# Fitting a nanobody to a LysR family regulator

How does a binder grip a surface where oily side chains lie among polar and positively charged ones? It has to cover the first kind without stranding the second away from water. That is the problem posed by this site on a LysR family transcriptional regulator from Lactobacillaceae.

Target: MNLRHLVFFKELARTQHMSQAAENLGISQPSLSYAIKKLEEELHVPLFEPDGRNIRLTNLGETYLKYVTVALNNLDAGDELLSQLVNPNTGHINLGERKISCVNA

Starting nanobody: QVQLVESGGGLVQAGGSLRLSCTASGRTISDFDMAWFRQAPGKEREFLATVDGDDGSTYYMDSVKGRFTISRDKGKNTVYLQMDSLKPEDTAVYYCTADDLDAPMTDYWGQGTQVTVSS

Predicted complex (target, then binder):
């Protein structure tokens, strides 16, 4: 499972527009399309379906989005926690390894 | 039904050039975002370059920007990939793709053409 593909999936699910999602992600539409198709292939289910010139989530896609959103939020929360522990505006000491930056500065 | 046929692959020395062609049948290339991908042995397919079907604007991956040029000839219903300053790591099967502008997530793939760059 490629985490970049899950990020792409979430953004495409949010916009439901290939061109807008690709622009927001800073990638080409063919790259986005290929990444989503690889994800659907790995899961053996369609996550999106055509809606005229647009797309929309399938019922399975809506279900999967709930889990992907929780997973990505947990990773972001973990990243944020580590960032706060290392570089708080108040601190020169973190929880893992003592930092003596105030002595060196 | 849309069919894509690549040509122009072959063996070339490092530092050399090749021009790949992809001719579409069934529909005009203006209906698609045309793109090139490649797949080296033992690796996943990777995107290289695309040309927008509506306005002809182009986009390239950094790994090939400045060396590869995508272009099209609507009169011949053909898209090209000019590959200059080729390196041994460019050795791969090159695929032409067409993403349907009016049917998102509907794409077409050619059978691929082999490019081999010798040192």
């Amino acid at each position: 499972m490629n985490l970049r593909h899950l990020v792409f999936f979430k953004e495409l699910a949010r916009t439901q527009h290939m061109s807008q999602a690709a622009e927001n992600l800073g990638i080409s539409q063919p790259s986005l399309s290929y990444a989503i198709k690889k994800l659907e292939e790995e899961l053996h289910v369609p996550l999106f379906e055509p809606d005229g010139r647009n797309i929309r989530l399938t019922n399975l896609g809506e279900t999967y989005l709930k889990y992907v959103t929780v997973a990505l939020n947990n990773l972001d929360a973990g990243d944020e926690l580590l960032s706060q522990l290392v570089n708080p505006n108040t601190g020169h000491i973190n929880l893992g390894e003592r930092k003596i930056s105030c002595v060196n500065a | 039904q849309v069919q894509l046929v690549e040509s122009g692959g072959g063996l070339v020395q490092a530092g050399g050039s090749l021009r790949l062609s992809c001719t579409a049948s069934g529909r005009t290339i203006s209906d698609f975002d045309m793109a090139w991908f490649r797949q080296a042995p033992g690796k996943e397919r990777e995107f290289l370059a695309t040309v927008d079907g509506d306005d002809g604007s182009t986009y390239y991956m950094d790994s090939v920007k400045g060396r590869f040029t995508i272009s099209r000839d609507k009169g011949k219903n053909t898209v090209y990939l000019q590959m200059d300053s080729l390196k041994p790591e460019d050795t791969a099967v090159y695929y032409c793709t067409a993403d349907d502008l009016d049917a998102p997530m509907t794409d077409y793939w050619g059978q691929g053409t082999q490019v081999t760059v010798s040192s």

Every structure and every change in binding here comes from computation, not measurement. Numbering runs sequentially along each chain, not by an antibody scheme.

At the start, the nanobody's framework rests on the target's helical Pro30 and Tyr34, while its CDR3 loop reaches Met18, Lys37 and the stretch from Arg53 to Ile55. Each step mutates the incumbent, the best design so far, and is compared with it. Mutated residues are always the binder's, and the partners they touch are the target's.

## Asp33 to Thr, Met105 to Ile

What happens with threonine at 33 in CDR1 and isoleucine at 105 in CDR3?

Result: The pair scores below the incumbent. Asp33 only grazes Gln29, but Met105 lies against Met18, Ser33, Ile36 and Lys37. Isoleucine branches near the backbone and may fit there awkwardly, though the variant has no reliable pose and neither mutation is isolated.

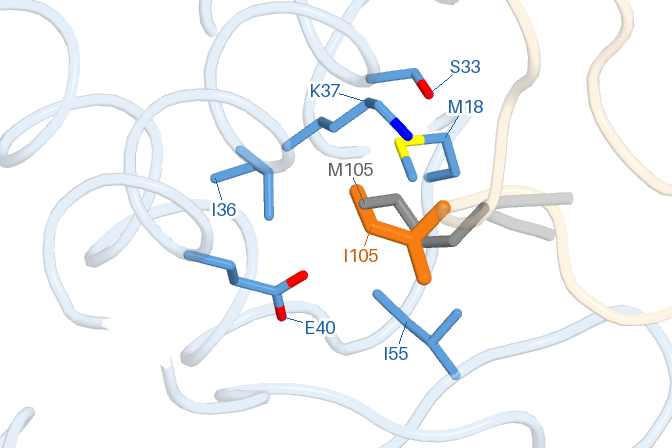
Met105 to Ile near the target's Met18, Ile36 and Lys37, with the old side chain gray, the new one orange and target residues blue. Each close-up shows one of several predicted models, with close polar atoms joined by dashes; the text follows the consensus of the predictions, so the two can differ.

## Pro104 to Thr, Met105 to Glu

How do two polar residues fare in the middle of CDR3?

Result: Predicted affinity falls. Pro104 normally rests on Arg53, Asn54 and Ile55, and glutamate brings charge to methionine's largely oily berth. Either change could be costly, and the variant's placement is uncertain.

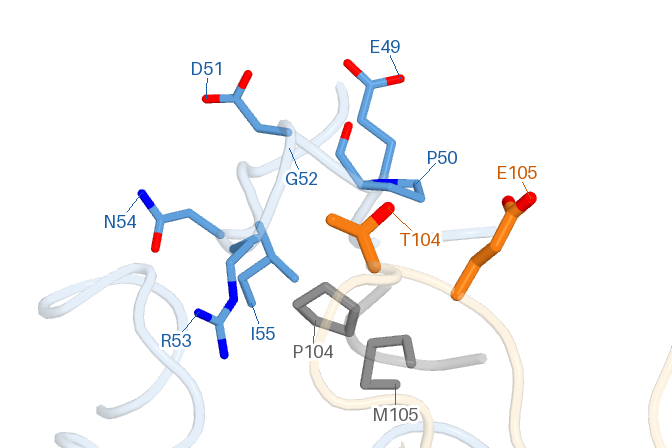
Pro104 to Thr and Met105 to Glu, laid onto the earlier pose near the target's Arg53, Asn54 and Ile55.

## Pro104 to Gly

What does glycine alone do at 104?

Result: It is expected to hurt. No dependable pose emerges, but glycine plausibly loosens the loop while removing the ring that meets Arg53, Asn54 and Ile55.

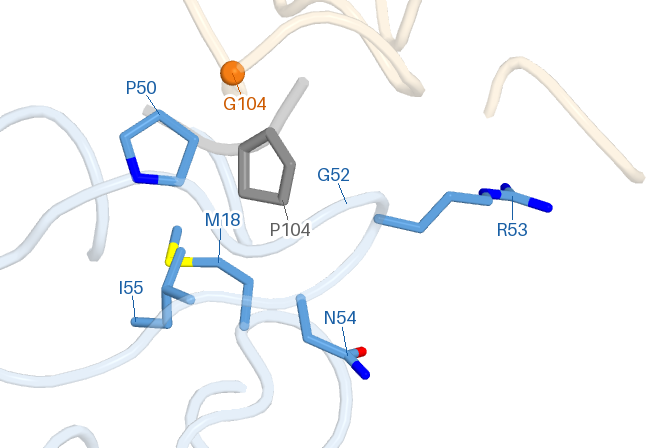
Pro104 to Gly, laid onto the earlier pose near the target's Arg53, Asn54 and Ile55.

## Tyr59 to Asp

What follows when a CDR2 aromatic becomes a small acid?

Result: The modelled interface improves, and Asp59 is carried forward. Tyrosine leans on Ser28, whereas aspartate has no lasting partner, so the contacts do not explain the gain.

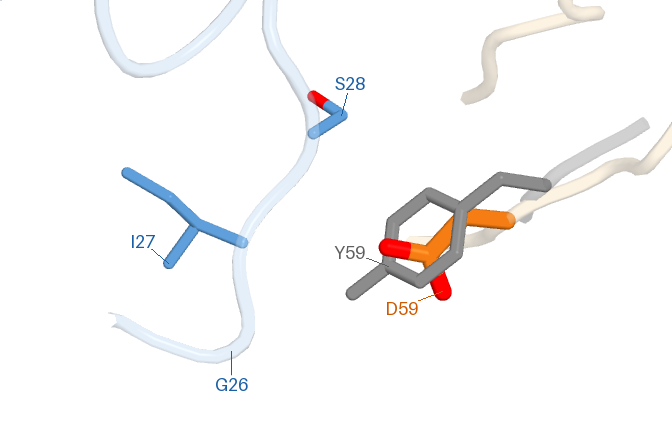
Tyr59 to Asp beside the target's Ile27 and Ser28.

## Asp33 to Thr, Pro104 to Phe

How does threonine at 33 combine with an aromatic at 104?

Result: The variant scores far below the incumbent. Phenylalanine is bulkier than the proline beside Arg53 and cannot restrain the backbone as proline does. That may matter, but the pose is uncertain and Thr33 could contribute.

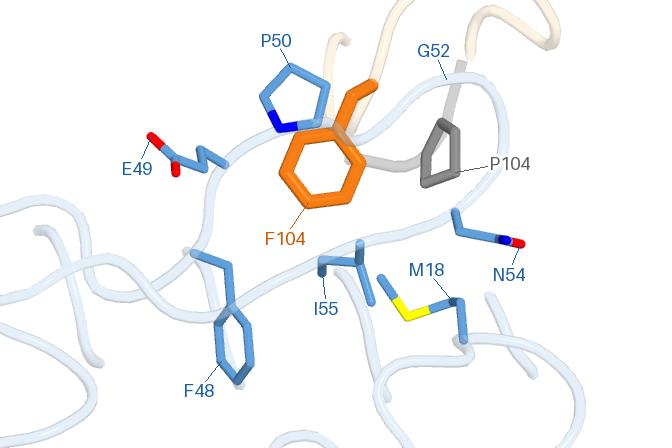
Pro104 to Phe near the target's Met18, Phe48 and Ile55.

## Met105 to Ser

What does a short, polar side chain do at 105?

Result: Predicted affinity falls steeply. There is no trustworthy pose, but serine presumably cannot fill the space methionine occupies against Met18 and Ile36.

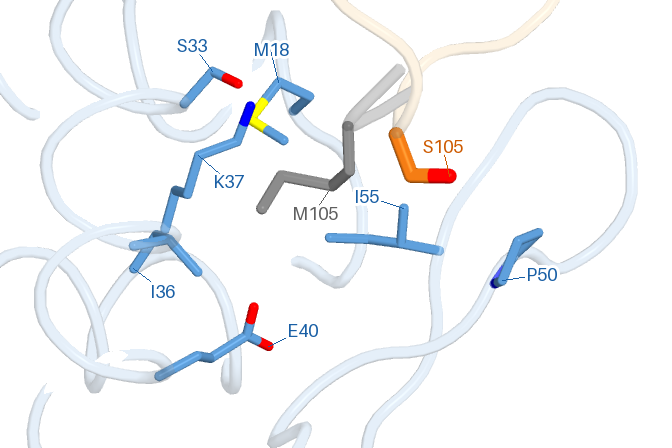
Met105 to Ser near the target's Met18, Ile36 and Lys37.

## Asp33 to Thr, Asp107 to Glu

What about threonine at 33 with a longer acid at 107 in CDR3?

Result: This design is predicted to bind more weakly. Asp107 forms a salt bridge with Lys37, and glutamate keeps the charge but alters its reach. Without a settled pose or separate tests, the cause stays open.

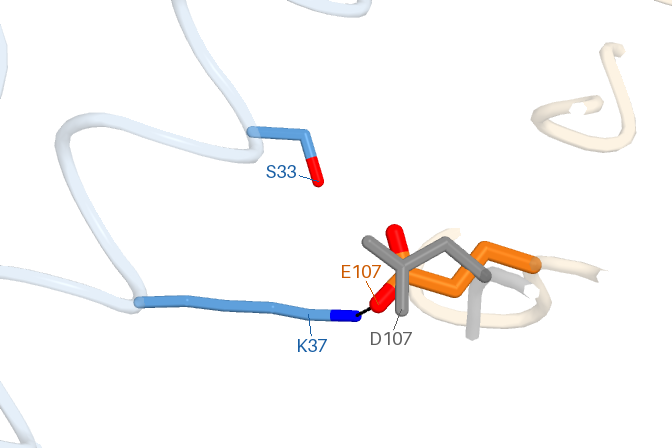
Asp107 to Glu near the target's Ser33 and Lys37.

## Pro104 to Asp, Thr106 to Ser

How does CDR3 respond to an acid at 104 and serine at 106?

Result: The modelled interface deteriorates sharply. Thr106 only brushes Lys37, so losing proline's packing on Arg53, Asn54 and Ile55 is the likelier cause. The mutations come together, however, and yield no reliable pose.

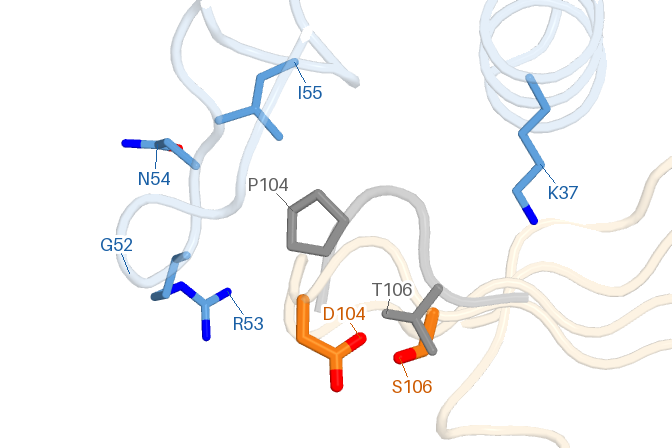
Pro104 to Asp and Thr106 to Ser near the target's Lys37, Arg53 and Ile55.

## Met105 to Leu

What does leucine do in methionine's place?

Result: It scores above the incumbent and is kept. Leu105 retains contact with Met18, Ser33 and Ile36, holds the backbone hydrogen bond to Lys37, and also reaches the strand residues Phe48 and Ile55. Its forked, nonpolar tip seems to fill this hydrophobic pocket more fully.

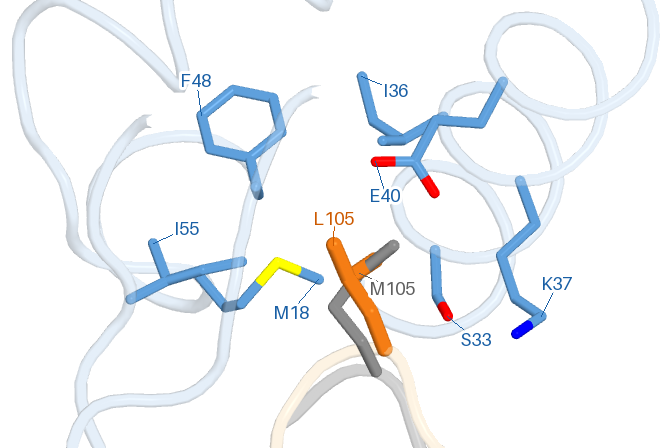
Leu replacing Met105 among the target's Met18, Ile36, Phe48 and Ile55.

## Pro104 to Gly, alongside Leu105

How does glycine fare with leucine as its neighbour?

Result: Predicted affinity drops a long way. Proline now rests on Met18 and Arg53, and glycine has no side chain to do likewise. The variant cannot be placed with confidence.

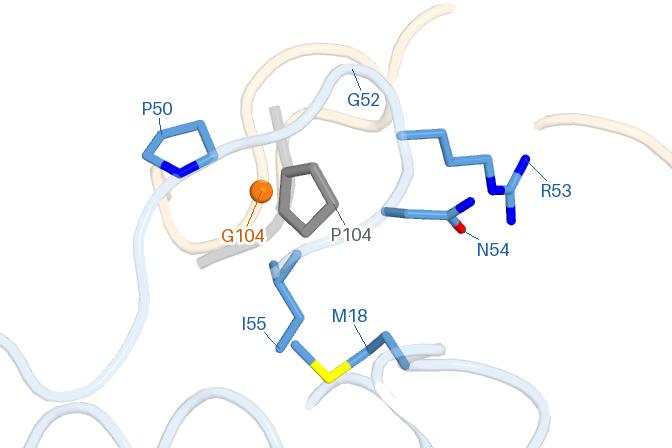
Pro104 to Gly near the target's Met18, Arg53 and Ile55.

## Asp33 to Leu, Asp99 to Glu

What comes of leucine in CDR1 together with a longer acid in CDR3?

Result: The pair is expected to help, and both mutations join the incumbent. The two aspartates hardly touch the target. Now Leu33 covers Gln29 and Pro30, Glu99 hydrogen-bonds to the target's Ser33, and the binder's Phe47 picks up a contact with Pro30. Added nonpolar surface and added reach are both plausible contributors, but their shares are unknown.

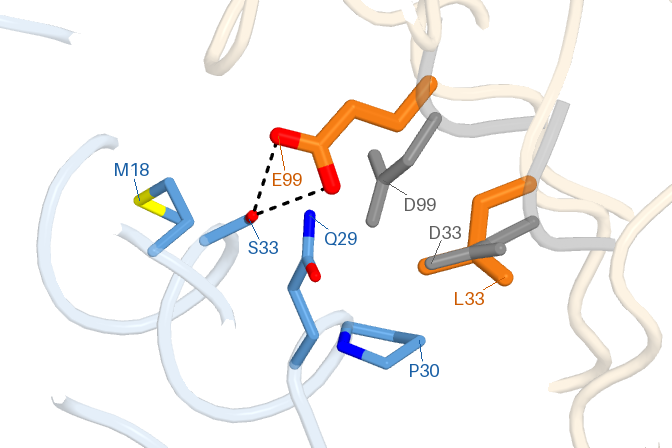
Asp33 to Leu and Asp99 to Glu beside the target's Gln29, Pro30 and Ser33.

## Pro104 to Gly, alongside Leu33 and Glu99

What does glycine do in this setting?

Result: The design is predicted to bind much more weakly. Proline's packing on Met18, Arg53 and Asn54 gives way to faint contact with Met18 and Ile55. Although Glu99 gains a contact with Gln29, Leu105 loses its packing on Ser33, Ile36 and Lys37. This suggests that proline also holds its neighbour in position.

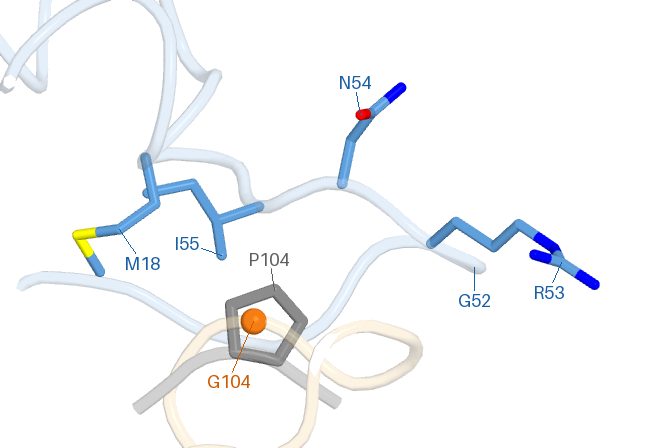
Pro104 to Gly beside the target's Met18, Arg53 and Asn54.

## Pro104 to Ile

How does a branched, nonpolar residue compare with proline?

Result: It scores below the incumbent. Isoleucine still meets Met18 and Arg53, and trades Asn54 for Ile55. With so much packing preserved, the loss may reflect the backbone shape that proline's ring imposes.

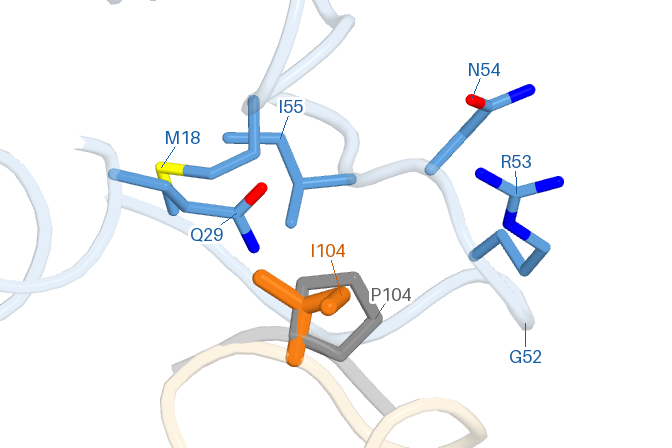
Pro104 to Ile beside the target's Met18, Arg53, Asn54 and Ile55.

## Asp102 to Asn

What happens when this CDR3 acid becomes a neutral amide?

Result: Predicted affinity is essentially unchanged, and the incumbent keeps Asp102. Packing and a salt bridge with Arg53 give way to a hydrogen bond with the same residue, while the binder's Ala103 gains contact with the target's Pro50. The charge itself appears dispensable.

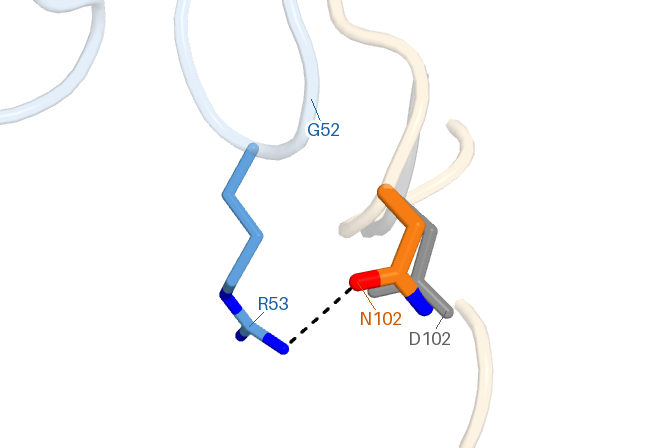
Asp102 to Asn beside the target's Gly52 and Arg53.

## Glu99 to Ser

What does a short hydroxyl side chain do at 99?

Result: The modelled interface deteriorates. Serine only skims Pro30 and seems too short to make glutamate's hydrogen bond to the target's Ser33. The binder's Asp107 takes over that partner, but Thr50 loses its contact with Pro30 and Leu105 its backbone bond to Lys37.

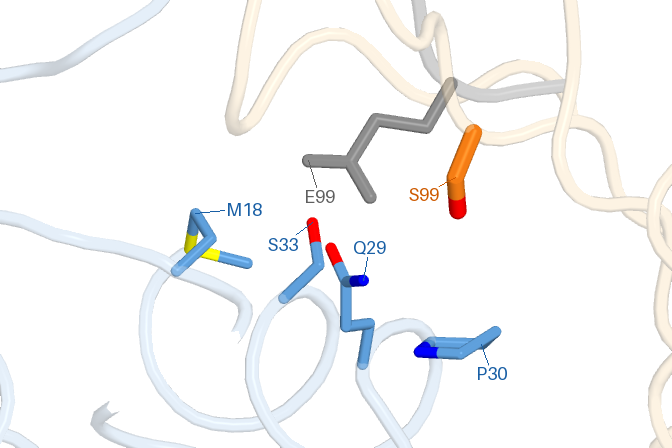
Glu99 to Ser near the target's Gln29, Pro30 and Ser33.

## Thr50 to Glu, Glu99 to Tyr

How does an acid in CDR2 combine with an aromatic at 99?

Result: The combination is expected to hurt badly. Tyr99 spreads over Met18, Gln29, Pro30 and Ser33 but lacks the hydrogen bond, while Glu50 largely gives up threonine's hold on Pro30. The binder's Pro104 gains contact with Ile55, yet Phe47 loses its packing on Pro30 and Leu105 on Lys37. Charge beside a nonpolar ring and crowding by tyrosine are both possible causes.

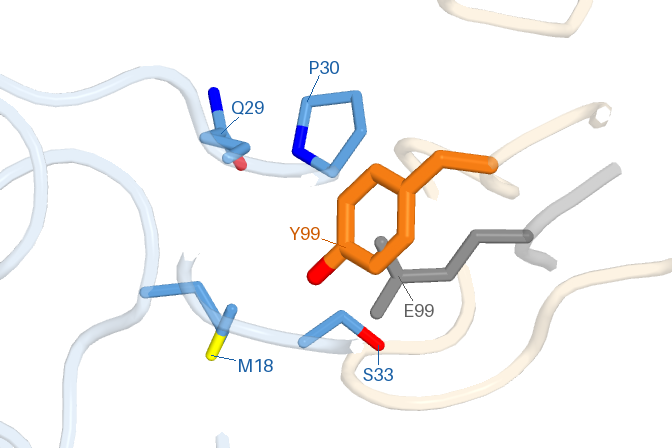
Glu99 to Tyr beside the target's Met18, Gln29, Pro30 and Ser33.

## Leu105 to Arg

What does a long, positive side chain do at 105?

Result: Predicted affinity falls heavily. Arginine forms a salt bridge with Glu40 but gives up leucine's pocket contacts and the backbone bond to Lys37. Glu99 also loses its bond to Ser33. The ion pair apparently cannot repay the lost hydrophobic packing.

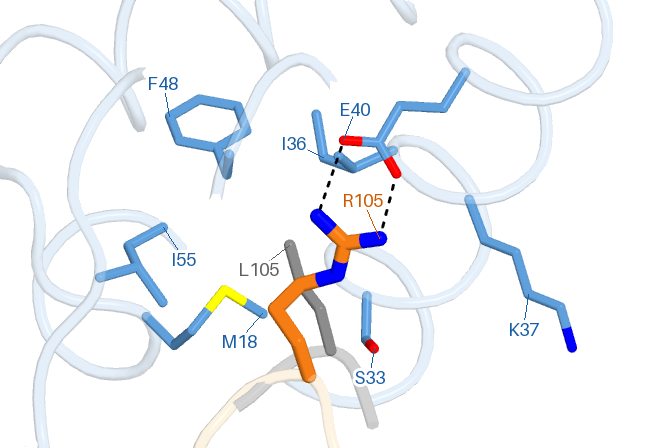
Leu105 to Arg near the target's Ile36, Glu40 and Phe48.

## Ala35 to Leu, Asp107 to Val

What follows from a larger residue in CDR1 and a nonpolar one at 107?

Result: The variant scores far below the incumbent. Leu35 still touches Pro30, as alanine does, but the nanobody adopts a different pose. Asp107 by now only grazes Lys37, and valine finds no steady partner. Extra bulk against Pro30 may force the shift, though neither mutation is tested alone.

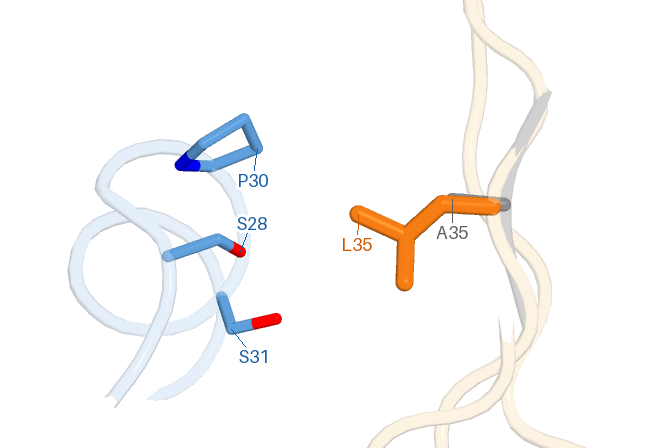
Ala35 to Leu near the target's Ser28, Pro30 and Ser31, with the old binder laid onto the new pose.

## What this target wants

The best design carries Asp33 to Leu, Tyr59 to Asp, Asp99 to Glu and Met105 to Leu. It scores far above the start, and its interface is modelled with confidence.

Best design: QVQLVESGGGLVQAGGSLRLSCTASGRTISDFLMAWFRQAPGKEREFLATVDGDDGSTDYMDSVKGRFTISRDKGKNTVYLQMDSLKPEDTAVYYCTAEDLDAPLTDYWGQGTQVTVSS

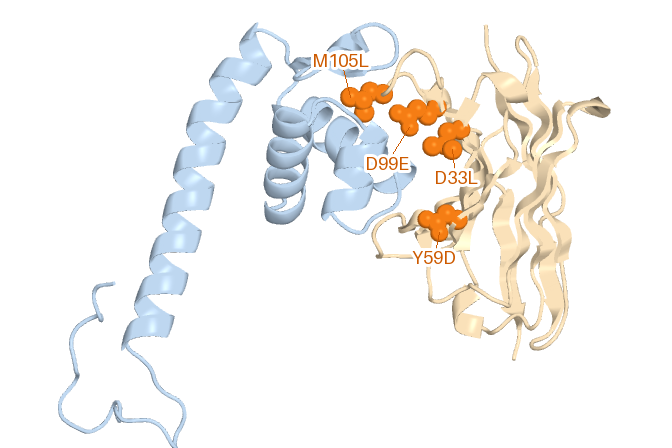
The whole final complex, with the target pale blue, the binder pale orange and side chains that differ from the start as orange spheres.

The predictions favor leucine at binder position 105, filling the pocket formed by the target's Met18, Ile36, Phe48 and Ile55, with proline at 104 beside it. They favor a polar side chain at 99 long enough to reach the target's Ser33, glutamate being the best tried. At 102, either an acid or an amide can serve the target's Arg53, and at 59 aspartate is preferred to tyrosine for reasons that remain unclear.

The target's Pro30 is best covered by the binder's Leu33, Ala35, Phe37, Phe47 and Thr50. The binder's Phe37, Arg45 and Trp109 rest on the target's Tyr34, though these three are never varied.

The predictions argue against replacing Pro104, putting a small polar or charged residue at 105, or shortening 99 to serine. Bulk at 35 and charge at 50 also look risky, but that evidence comes only from paired mutations.